Trial notes on a 66-residue minibinder for an IPT/TIG domain-containing protein

The target is an IPT/TIG domain-containing protein from Pseudomonadota, and the sequence used here may be one domain of it. The chosen site sets a mixed chemical problem. Strands offer a greasy patch of leucine, valine, alanine and phenylalanine, while lysines and a cluster of acidic residues sit around it. A binder has to bury nonpolar side chains against the patch and also answer charges of both signs. The structures are computed, and every effect on binding described here likewise comes from a structure prediction model, not from a laboratory test.

Target sequence: MKLSTVTIAVLASLVSGNLYADQYICKNISGTIQPSTADPDCNILKFKDRQFPDLTFLGPLPPGAPPVCFIGTLTATFGKNLKLTGTAFSGLFANGLGQLTGASAIKLSAGAVDLGRVFTKDLIFNPEGATTELLTVVGGSKTFKDGRGQFEITGNILYESAPFTGQLCIEDD

Starting binder, the first baseline: MEKKRKIYFSDGKVMILTKKELKKEVKYLKKKYKKTKDLYYKEVYEDLYINLIVFDAEGVNFTVDV

Modelled complex:
Amino acid sequence: MKLSTVTIAVLASLVSGNLYADQYICKNISGTIQPSTADPDCNILKFKDRQFPDLTFLGPLPPGAPPVCFIGTLTATFGKNLKLTGTAFSGLFANGLGQLTGASAIKLSAGAVDLGRVFTKDLIFNPEGATTELLTVVGGSKTFKDGRGQFEITGNILYESAPFTGQLCIEDD
Amino acid sequence: MEKKRKIYFSDGKVMILTKKELKKEVKYLKKKYKKTKDLYYKEVYEDLYINLIVFDAEGVNFTVDV
Repeated sequence: MKLSTVTIAVLASLVSGNLYADQYICKNISGTIQPSTADPDCNILKFKDRQFPDLTFLGPLPPGAPPVCFIGTLTATFGKNLKLTGTAFSGLFANGLGQLTGASAIKLSAGAVDLGRVFTKDLIFNPEGATTELLTVVGGSKTFKDGRGQFEITGNILYESAPFTGQLCIEDD
Repeated sequence: MEKKRKIYFSDGKVMILTKKELKKEVKYLKKKYKKTKDLYYKEVYEDLYINLIVFDAEGVNFTVDV
């Protein structure tokens, strides 16, 4: 049994995502994130968004437990030559299988101008000591309201600075 | 006394615009893209839109890559 040609044409028409793609200005972004430090105030918990996960921790951490919230700084080039600086606030959840998931709120500035925050859901791949993080943009504030995008960090930012690359999309009114 | 920005195109063209004039230029070029589907207009207005977003920042290079 085969799908009819009419059925396929209708599905292709409904996936006119090219019209919705014109709603975003997407540029490459690349840069360096510095080693993360503990965030004892867990500032990521102070940000809200309809798509931003609620970072609820299961009970108090035992004494000496590793921190679950972090702060990092970064520099980036957005597009060809727009220099940005930023502060990433993050929270992580470890599962018992050595996998880390989490969320970040990344505040970005151009010089003294605060552009707003980018909110991400994070996957951290930790195979045999080679670390990669995949950050998926789920929203933002100000310039980055309803933003989209994805970043990849290559390296372990708990111990070293690491390069990142990706794409950041801002909504075009 | 409205602030103006020099915007440098990669082909050597320079525009000197207020924020209001830059908004108008972005809107104009976006309309031209929608009408013609010529990617030149899209690439230009996208860069100008980024310049508009950071218009008030000091020390930023205002550029368009053509």

In the modelled starting complex, the binder's second helix does most of the work. Val54 packs against the target's Leu82, Ala110 and Leu115, Ile50 against Phe78, Ile53 against Thr143, and Tyr49 against Ile25 and Ile170. Glu46 and Asp47 form salt bridges with the target's Lys27, and Glu46 also packs on Ile25. From the first helix, Lys30 pairs with the target's Asp172. In the loops after the second helix, Ala57 packs on Ala110 and Val113, Val60 on Leu82, and Thr63 hydrogen bonds to Asn81, while Asp65 forms a salt bridge with Lys80.

The first step is Asp56→Trp, in the loop just after the second helix. The replacement is predicted to weaken binding greatly, so the baseline stays. Asp56 makes only marginal contact with the target's Val113. With Trp56 the model offers no dependable placement of the binder, so no new contacts can be read. A likely reason is size: a large aromatic ring replaces a small acidic side chain at the edge of the interface.

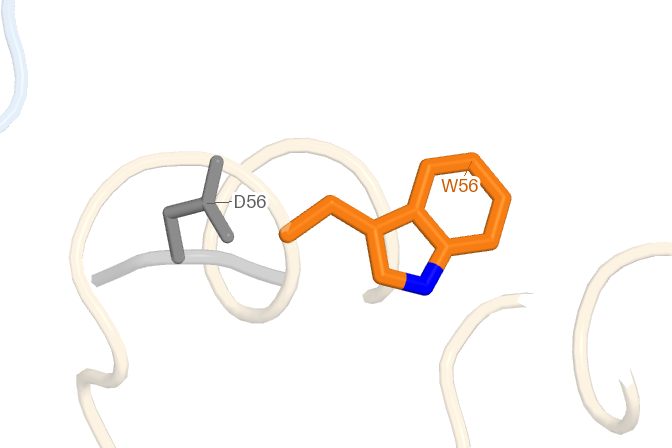
Asp56→Trp in close-up, with the old side chain in gray and the new one in orange; no target residue, which would be blue, is close enough to be drawn. Dashes in these pictures mark polar contacts in a single prediction; the text counts only contacts that most of the models share.

The next step is Val54→Leu, in the second helix. It comes out behind in the prediction and is not kept. Val54 sits on the greasy patch, touching the target's Leu82, Ala110 and Leu115. Leucine is just as nonpolar but larger, and the model no longer places the complex with confidence. The space here may be too tight for the extra bulk.

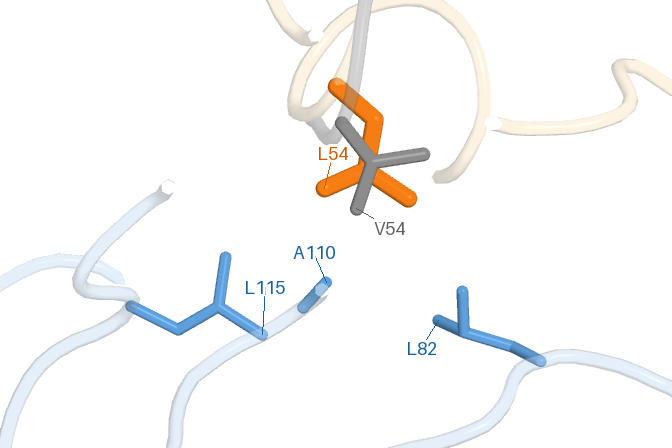
Val54→Leu in close-up, with the target's Leu82, Ala110 and Leu115.

Val54→Asn/Asp65→Ala changes the same helix position together with a loop residue near the end of the chain. The pair is less likely to bind, by the model, and the baseline again stands. Val54 supplies nonpolar packing and Asp65 a salt bridge to the target's Lys80. Asparagine is polar and alanine is uncharged, so both contributions are probably at risk. Without a trustworthy pose, and with two changes made at once, the loss can't be assigned to either.

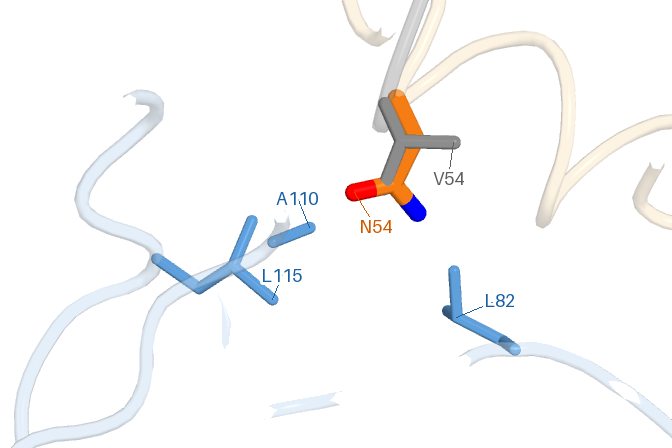
Val54→Asn in close-up, the variant laid onto the earlier design's pose, with the target's Leu82, Ala110 and Leu115.

Asp65→Leu takes that loop position alone. Predicted binding is improved, and Leu65 is carried forward into a new baseline. The salt bridge to the target's Lys80 is gone, though Leu65 still packs on that lysine. Nearby, Val60 now packs on Ala110, Phe62 packs on Leu82, and the backbone of Thr63 hydrogen bonds to Asn81. The additional loop contacts may outweigh the lost charge pair, but that is only an inference.

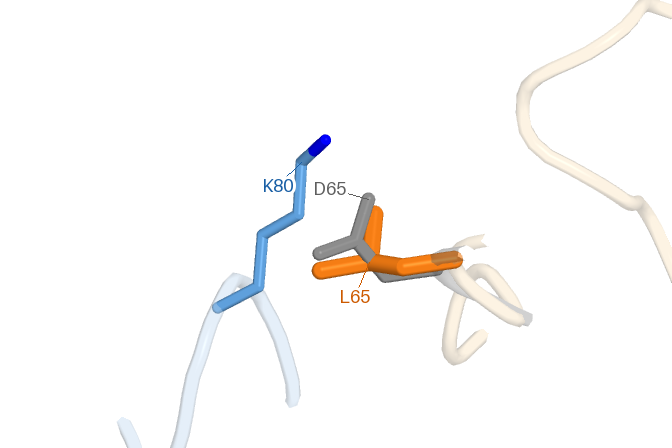
Asp65→Leu in close-up, with the target's Lys80.

Tyr45→His falls in the second helix, facing the target's acidic cluster. The new design is predicted to bind more tightly and becomes the baseline. Tyr45 hardly contacts the target's Asp172, whereas His45 both packs on it and hydrogen bonds to it. Lys30 in the first helix also gains a hydrogen bond to the backbone of Asp172. Histidine is polar and can carry positive charge, which plausibly suits an acidic neighbor.

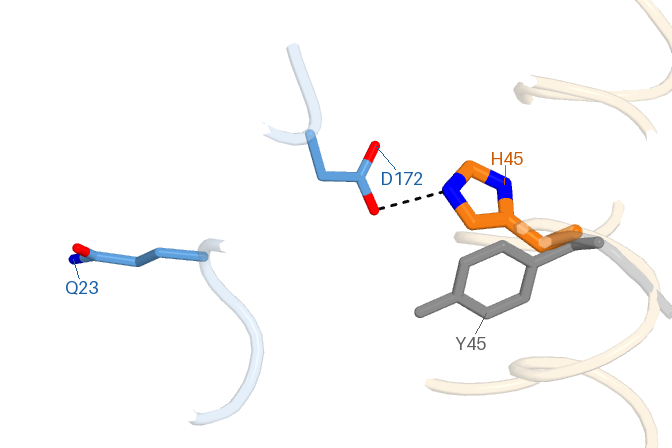
Tyr45→His in close-up, with the target's Gln23 and Asp172.

Val44→Ala/Thr63→Leu pairs a helix position that has no steady contact with the target and a loop position that does. Together they are predicted to weaken binding, and neither is kept. Thr63 hydrogen bonds to the target's Asn81 through both its side chain and its backbone. Leu63 has no polar side chain to do the former, and its backbone bonds to Lys80 instead. Phe62 also loses its packing on Gly79. Glu46 regains its salt bridge with Lys27, without rescuing the result. The lost side-chain hydrogen bond is a reasonable suspect, but the pairing leaves the cause open.

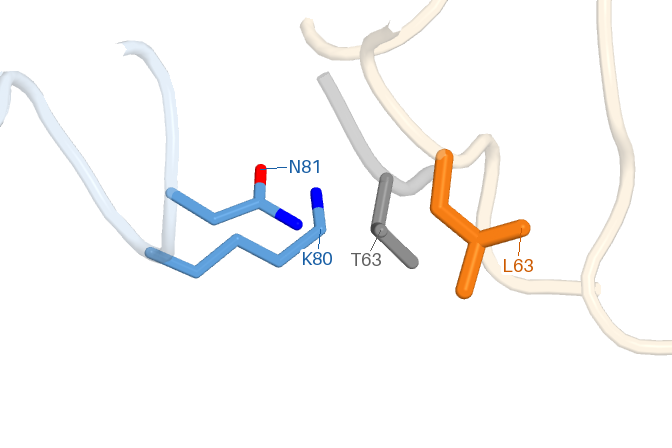
Thr63→Leu in close-up, with the target's Lys80 and Asn81.

Tyr8→Asn moves to the binder's first strand. Predicted binding is essentially unchanged, and the baseline keeps Tyr8. Neither the aromatic tyrosine nor the smaller, polar asparagine makes steady contact with the target, which fits the flat result.

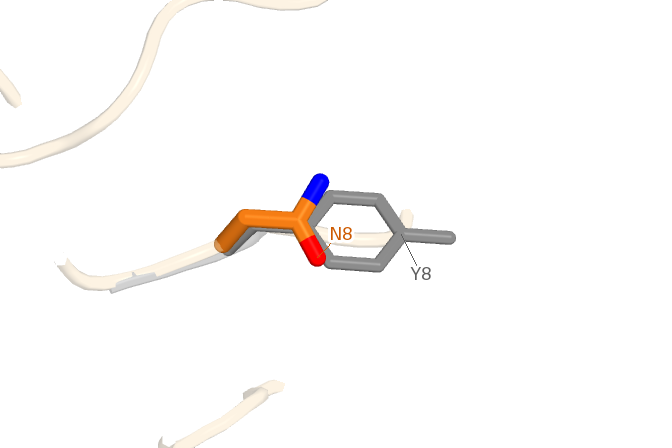
Tyr8→Asn in close-up; no target residue is close enough to be drawn.

Leu29→Tyr lies in the first helix, next to Lys30. The model sees no real difference, and Leu29 stays. Neither side chain touches the target steadily. Glu46 picks up a salt bridge with the target's Lys27 in this model, yet the prediction hardly responds to it.

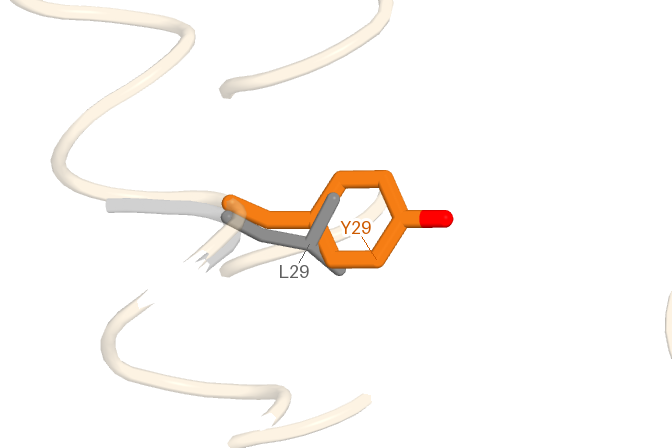
Leu29→Tyr in close-up; no target residue is close enough to be drawn.

Val54→Tyr returns to the greasy patch. This variant is much less likely to bind, by the model, and is set aside. In the current baseline Val54 packs on the target's Leu82 and Ala110. Tyrosine is far larger and carries a polar hydroxyl, and no convincing pose results. Its bulk probably does not fit in the room valine occupies.

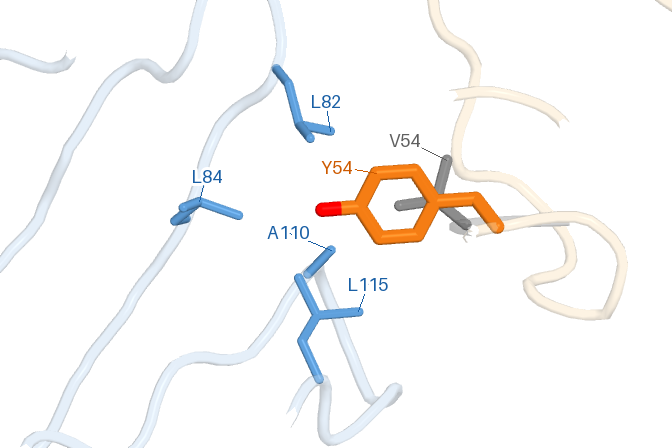
Val54→Tyr in close-up, with the target's Leu82, Leu84, Ala110 and Leu115.

Ser10→Asp/Val60→Pro changes two loops at once. The outcome is level with the baseline, which is retained. Asp10 gains a salt bridge with the target's Lys80, as opposite charges would allow, while Pro60 loses the packing that Val60 had on Ala110. Elsewhere, Asn61 gains contacts with Lys83 and Ile50 packs on Lys27, but Phe62 loses Gly79 and Thr63 loses its hydrogen bond to Asn81. Gains and losses may offset each other; the separate effects are unknown.

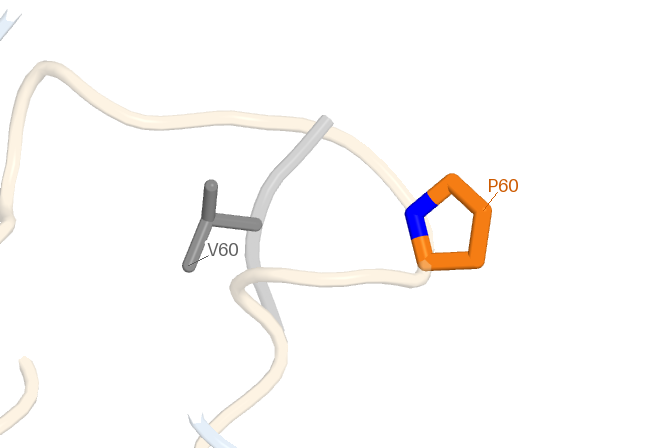
Val60→Pro in close-up, the old binder laid onto the new pose; no target residue is close enough to be drawn.

Glu46→Asp keeps the acid in the second helix but shortens it. Predicted binding does not shift appreciably, and Glu46 remains. Both side chains pack on the target's Ile25. Around them, Lys42 gains a hydrogen bond to the backbone of Tyr24, while Lys30 loses its hydrogen bond to the backbone of Asp172, His45 its packing on Asp172, and Tyr49 its packing on Ile170. The contacts alone would suggest a loss, so they do not fully explain the even result.

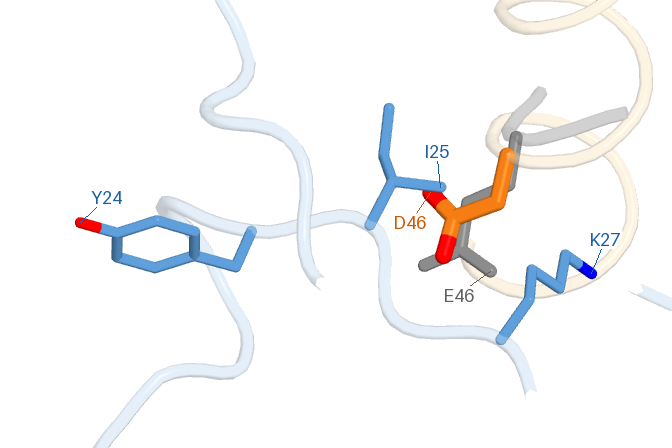
Glu46→Asp in close-up, with the target's Tyr24, Ile25 and Lys27.

Glu46→Tyr puts an aromatic ring at the same place. It falls far behind in the prediction and is rejected. Glu46 packs on the target's Ile25 in the baseline; for Tyr46 the model finds no reliable arrangement to compare. The larger ring may crowd this part of the helix, and it cannot offer the negative charge of glutamate near Lys27.

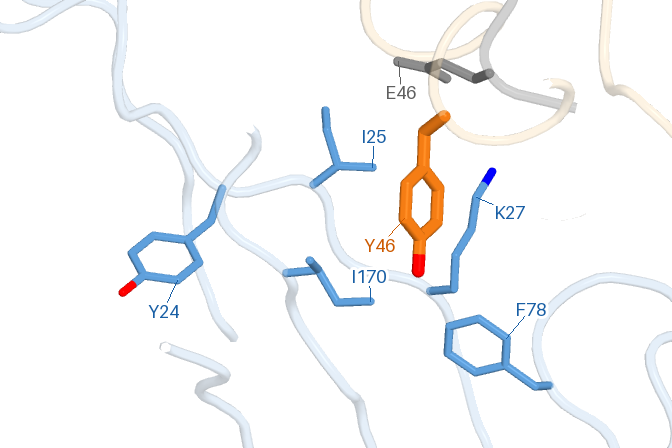
Glu46→Tyr in close-up, with the target's Tyr24, Ile25, Lys27, Phe78 and Ile170.

Leu65→Trp enlarges the nonpolar side chain in the last loop. The two designs are predicted to bind about equally, and Leu65 stays in the baseline. Both residues pack on the target's Lys80. Glu46 gains a salt bridge with Lys27 while Phe62 loses its packing on Gly79. The added aromatic surface seems to bring no net benefit.

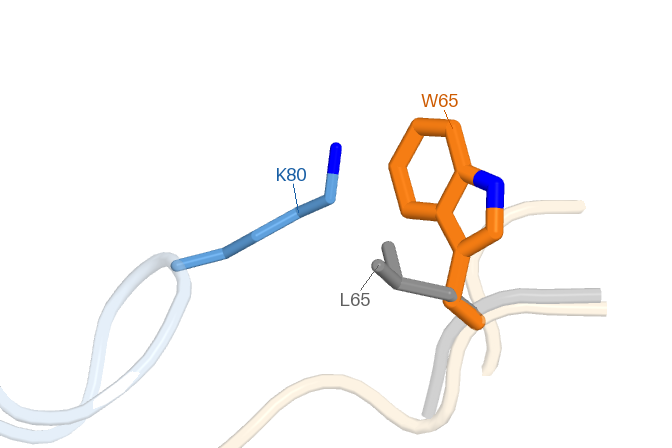
Leu65→Trp in close-up, with the target's Lys80.

Val44→Ala/Leu65→Asp trims a helix side chain and restores the original acid in the loop. The combination comes out ahead in the prediction, and both replacements enter the baseline. Asp65 packs on the target's Lys80 and pairs with its opposite charge, while residue 44 still lacks steady contact. Glu46 gains its salt bridge with Lys27, Ile50 packs on Lys27, and Val60 shifts from Ala110 to Leu82. Phe62 gives up its packing on Gly79 and Leu82. The regained charge pair may help, but the two changes are not separated.

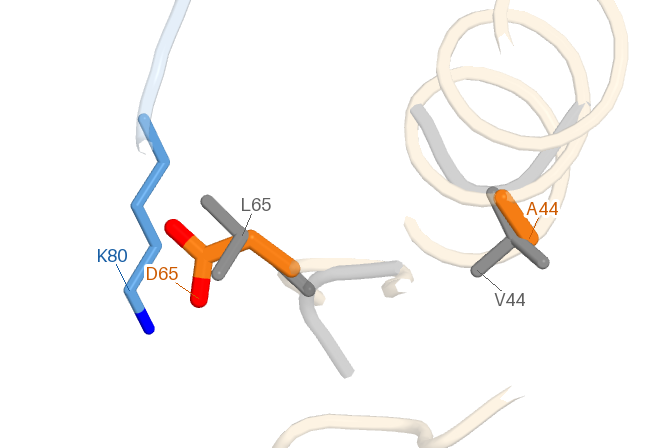
Leu65→Asp and Val44→Ala in close-up, with the target's Lys80.

His45→Phe tests the position facing the target's Asp172 again. Predicted binding is sharply reduced, so His45 is kept. Phenylalanine is aromatic but cannot hydrogen bond through its side chain, and Phe45 only grazes Ile25 and Asp172. Lys30 loses its hydrogen bond to the backbone of Asp172, and Tyr49 loses both its packing on Ile170 and its hydrogen bond to the backbone of Glu171. Ile53 gains packing on Ile170. A nonpolar ring is probably a poor partner for the acid.

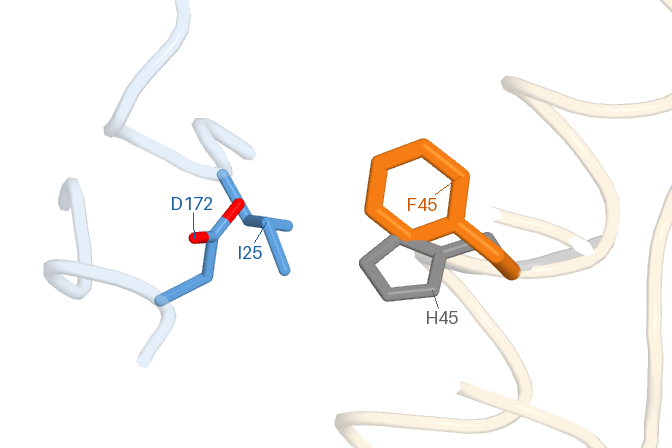
His45→Phe in close-up, with the target's Ile25 and Asp172.

Glu46→Gln removes the charge while nearly preserving the size. The model rates it on a par with the baseline, which keeps Glu46. Gln46 still packs on the target's Ile25 but has no salt bridge with Lys27. That charge pair therefore seems to add little by itself, perhaps because Asp47 also pairs with Lys27 in the baseline.

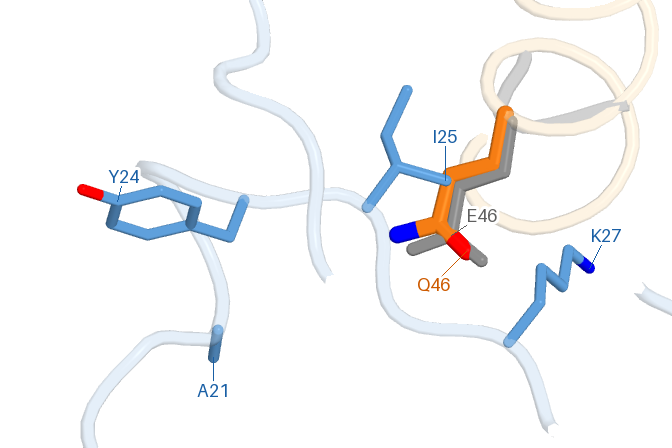
Glu46→Gln in close-up, with the target's Ala21, Tyr24, Ile25 and Lys27.

Val60→Ile adds a little nonpolar bulk in the loop. It leaves the prediction where it was, and Val60 remains. Both side chains pack on the target's Leu82, so a similar nonpolar group doing the same job is a sufficient explanation.

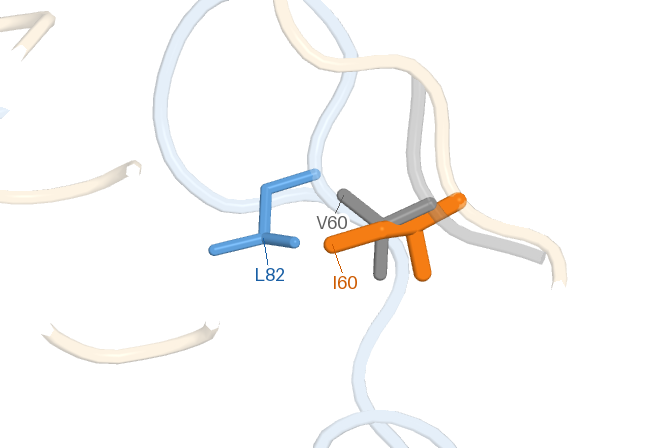
Val60→Ile in close-up, with the target's Leu82.

Val54→Glu places a negative charge on the greasy patch. It is predicted to bind far more weakly, and Val54 is retained. Glu54 still packs on the target's Leu82 but loses Ala110 and Leu115. Tyr49 loses Asp172, Ile50 loses Lys27 and Val60 loses Leu82, while Asp47 gains a salt bridge with Lys80 and Lys30 packs on Asp172. Burying a charge among nonpolar residues is likely costly, and the new charge pair does not make up for it.

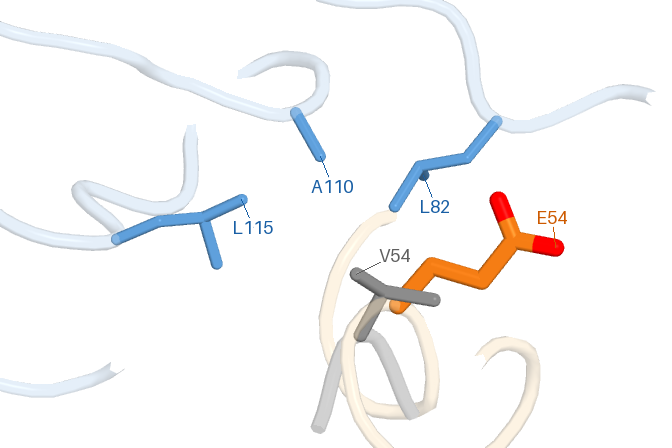
Val54→Glu in close-up, with the target's Leu82, Ala110 and Leu115.

His45→Val puts a small nonpolar side chain opposite the target's Asp172. The model makes it much less likely to bind, and the baseline is unchanged. Valine cannot replace the side-chain hydrogen bond of His45, and no credible pose emerges. As with phenylalanine, the missing polar group is the likeliest reason.

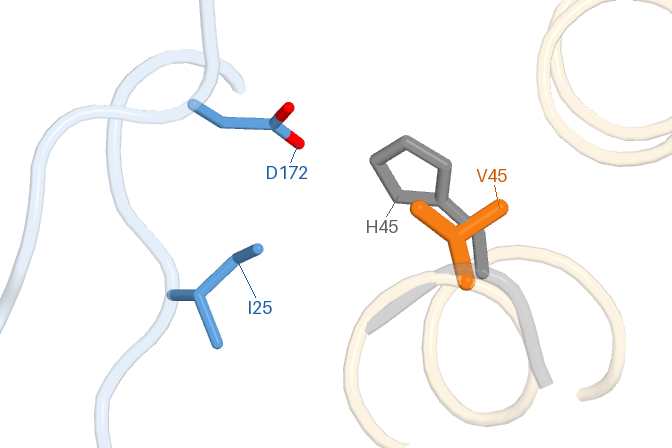
His45→Val in close-up, the variant laid onto the earlier design's pose, with the target's Ile25 and Asp172.

The overall best is the design that came from Val44→Ala/Leu65→Asp. It differs from the starting binder only by Ala44 and His45, since residue 65 is aspartate again, and it is predicted to bind much more tightly than the start. The model is confident of its interface.

Final binder: MEKKRKIYFSDGKVMILTKKELKKEVKYLKKKYKKTKDLYYKEAHEDLYINLIVFDAEGVNFTVDV

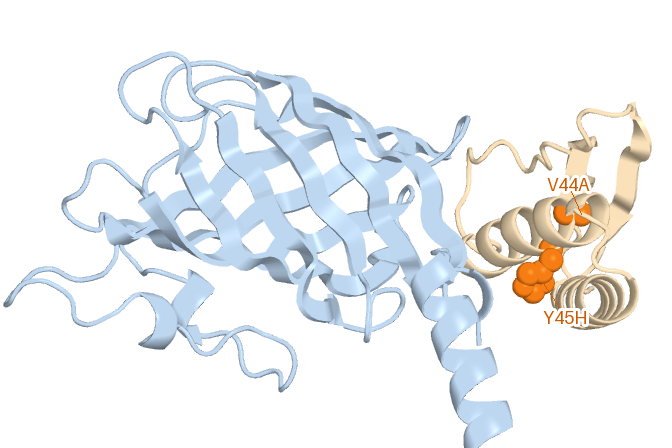
The whole final complex, with the target in pale blue, the binder in pale orange, and the side chains that differ from the start as orange spheres.

For this target, the predictions favor a helix that presents a compact nonpolar side chain to Leu82, Ala110 and Leu115. Valine at binder position 54 fills that role; leucine, tyrosine and glutamate each do worse there, and asparagine does worse alongside a second change. Opposite the target's Asp172, position 45 favors a polar side chain that can hydrogen bond. Histidine improves on tyrosine, and phenylalanine and valine are strongly disfavored.

Position 46 tolerates glutamate, aspartate or glutamine against Ile25, but not tyrosine, so its salt bridge with Lys27 looks dispensable. Position 60 accepts valine or isoleucine, and proline was level only in company with another change. At position 65, near Lys80, leucine beats aspartate in one background and tryptophan matches leucine, yet aspartate returns to advantage together with Ala44. No single preference is settled there. Threonine at 63 can hydrogen bond to Asn81, and losing it may hurt, though that was tried only in a pair.

What the predictions advise against is bulk, polarity or charge at position 54, nonpolar side chains facing Asp172 at position 45, and large aromatics at positions 46 and 56. Changes at positions 8 and 29, which have no steady contact with the target, make little predicted difference. Whether any of these designs really binds remains unknown.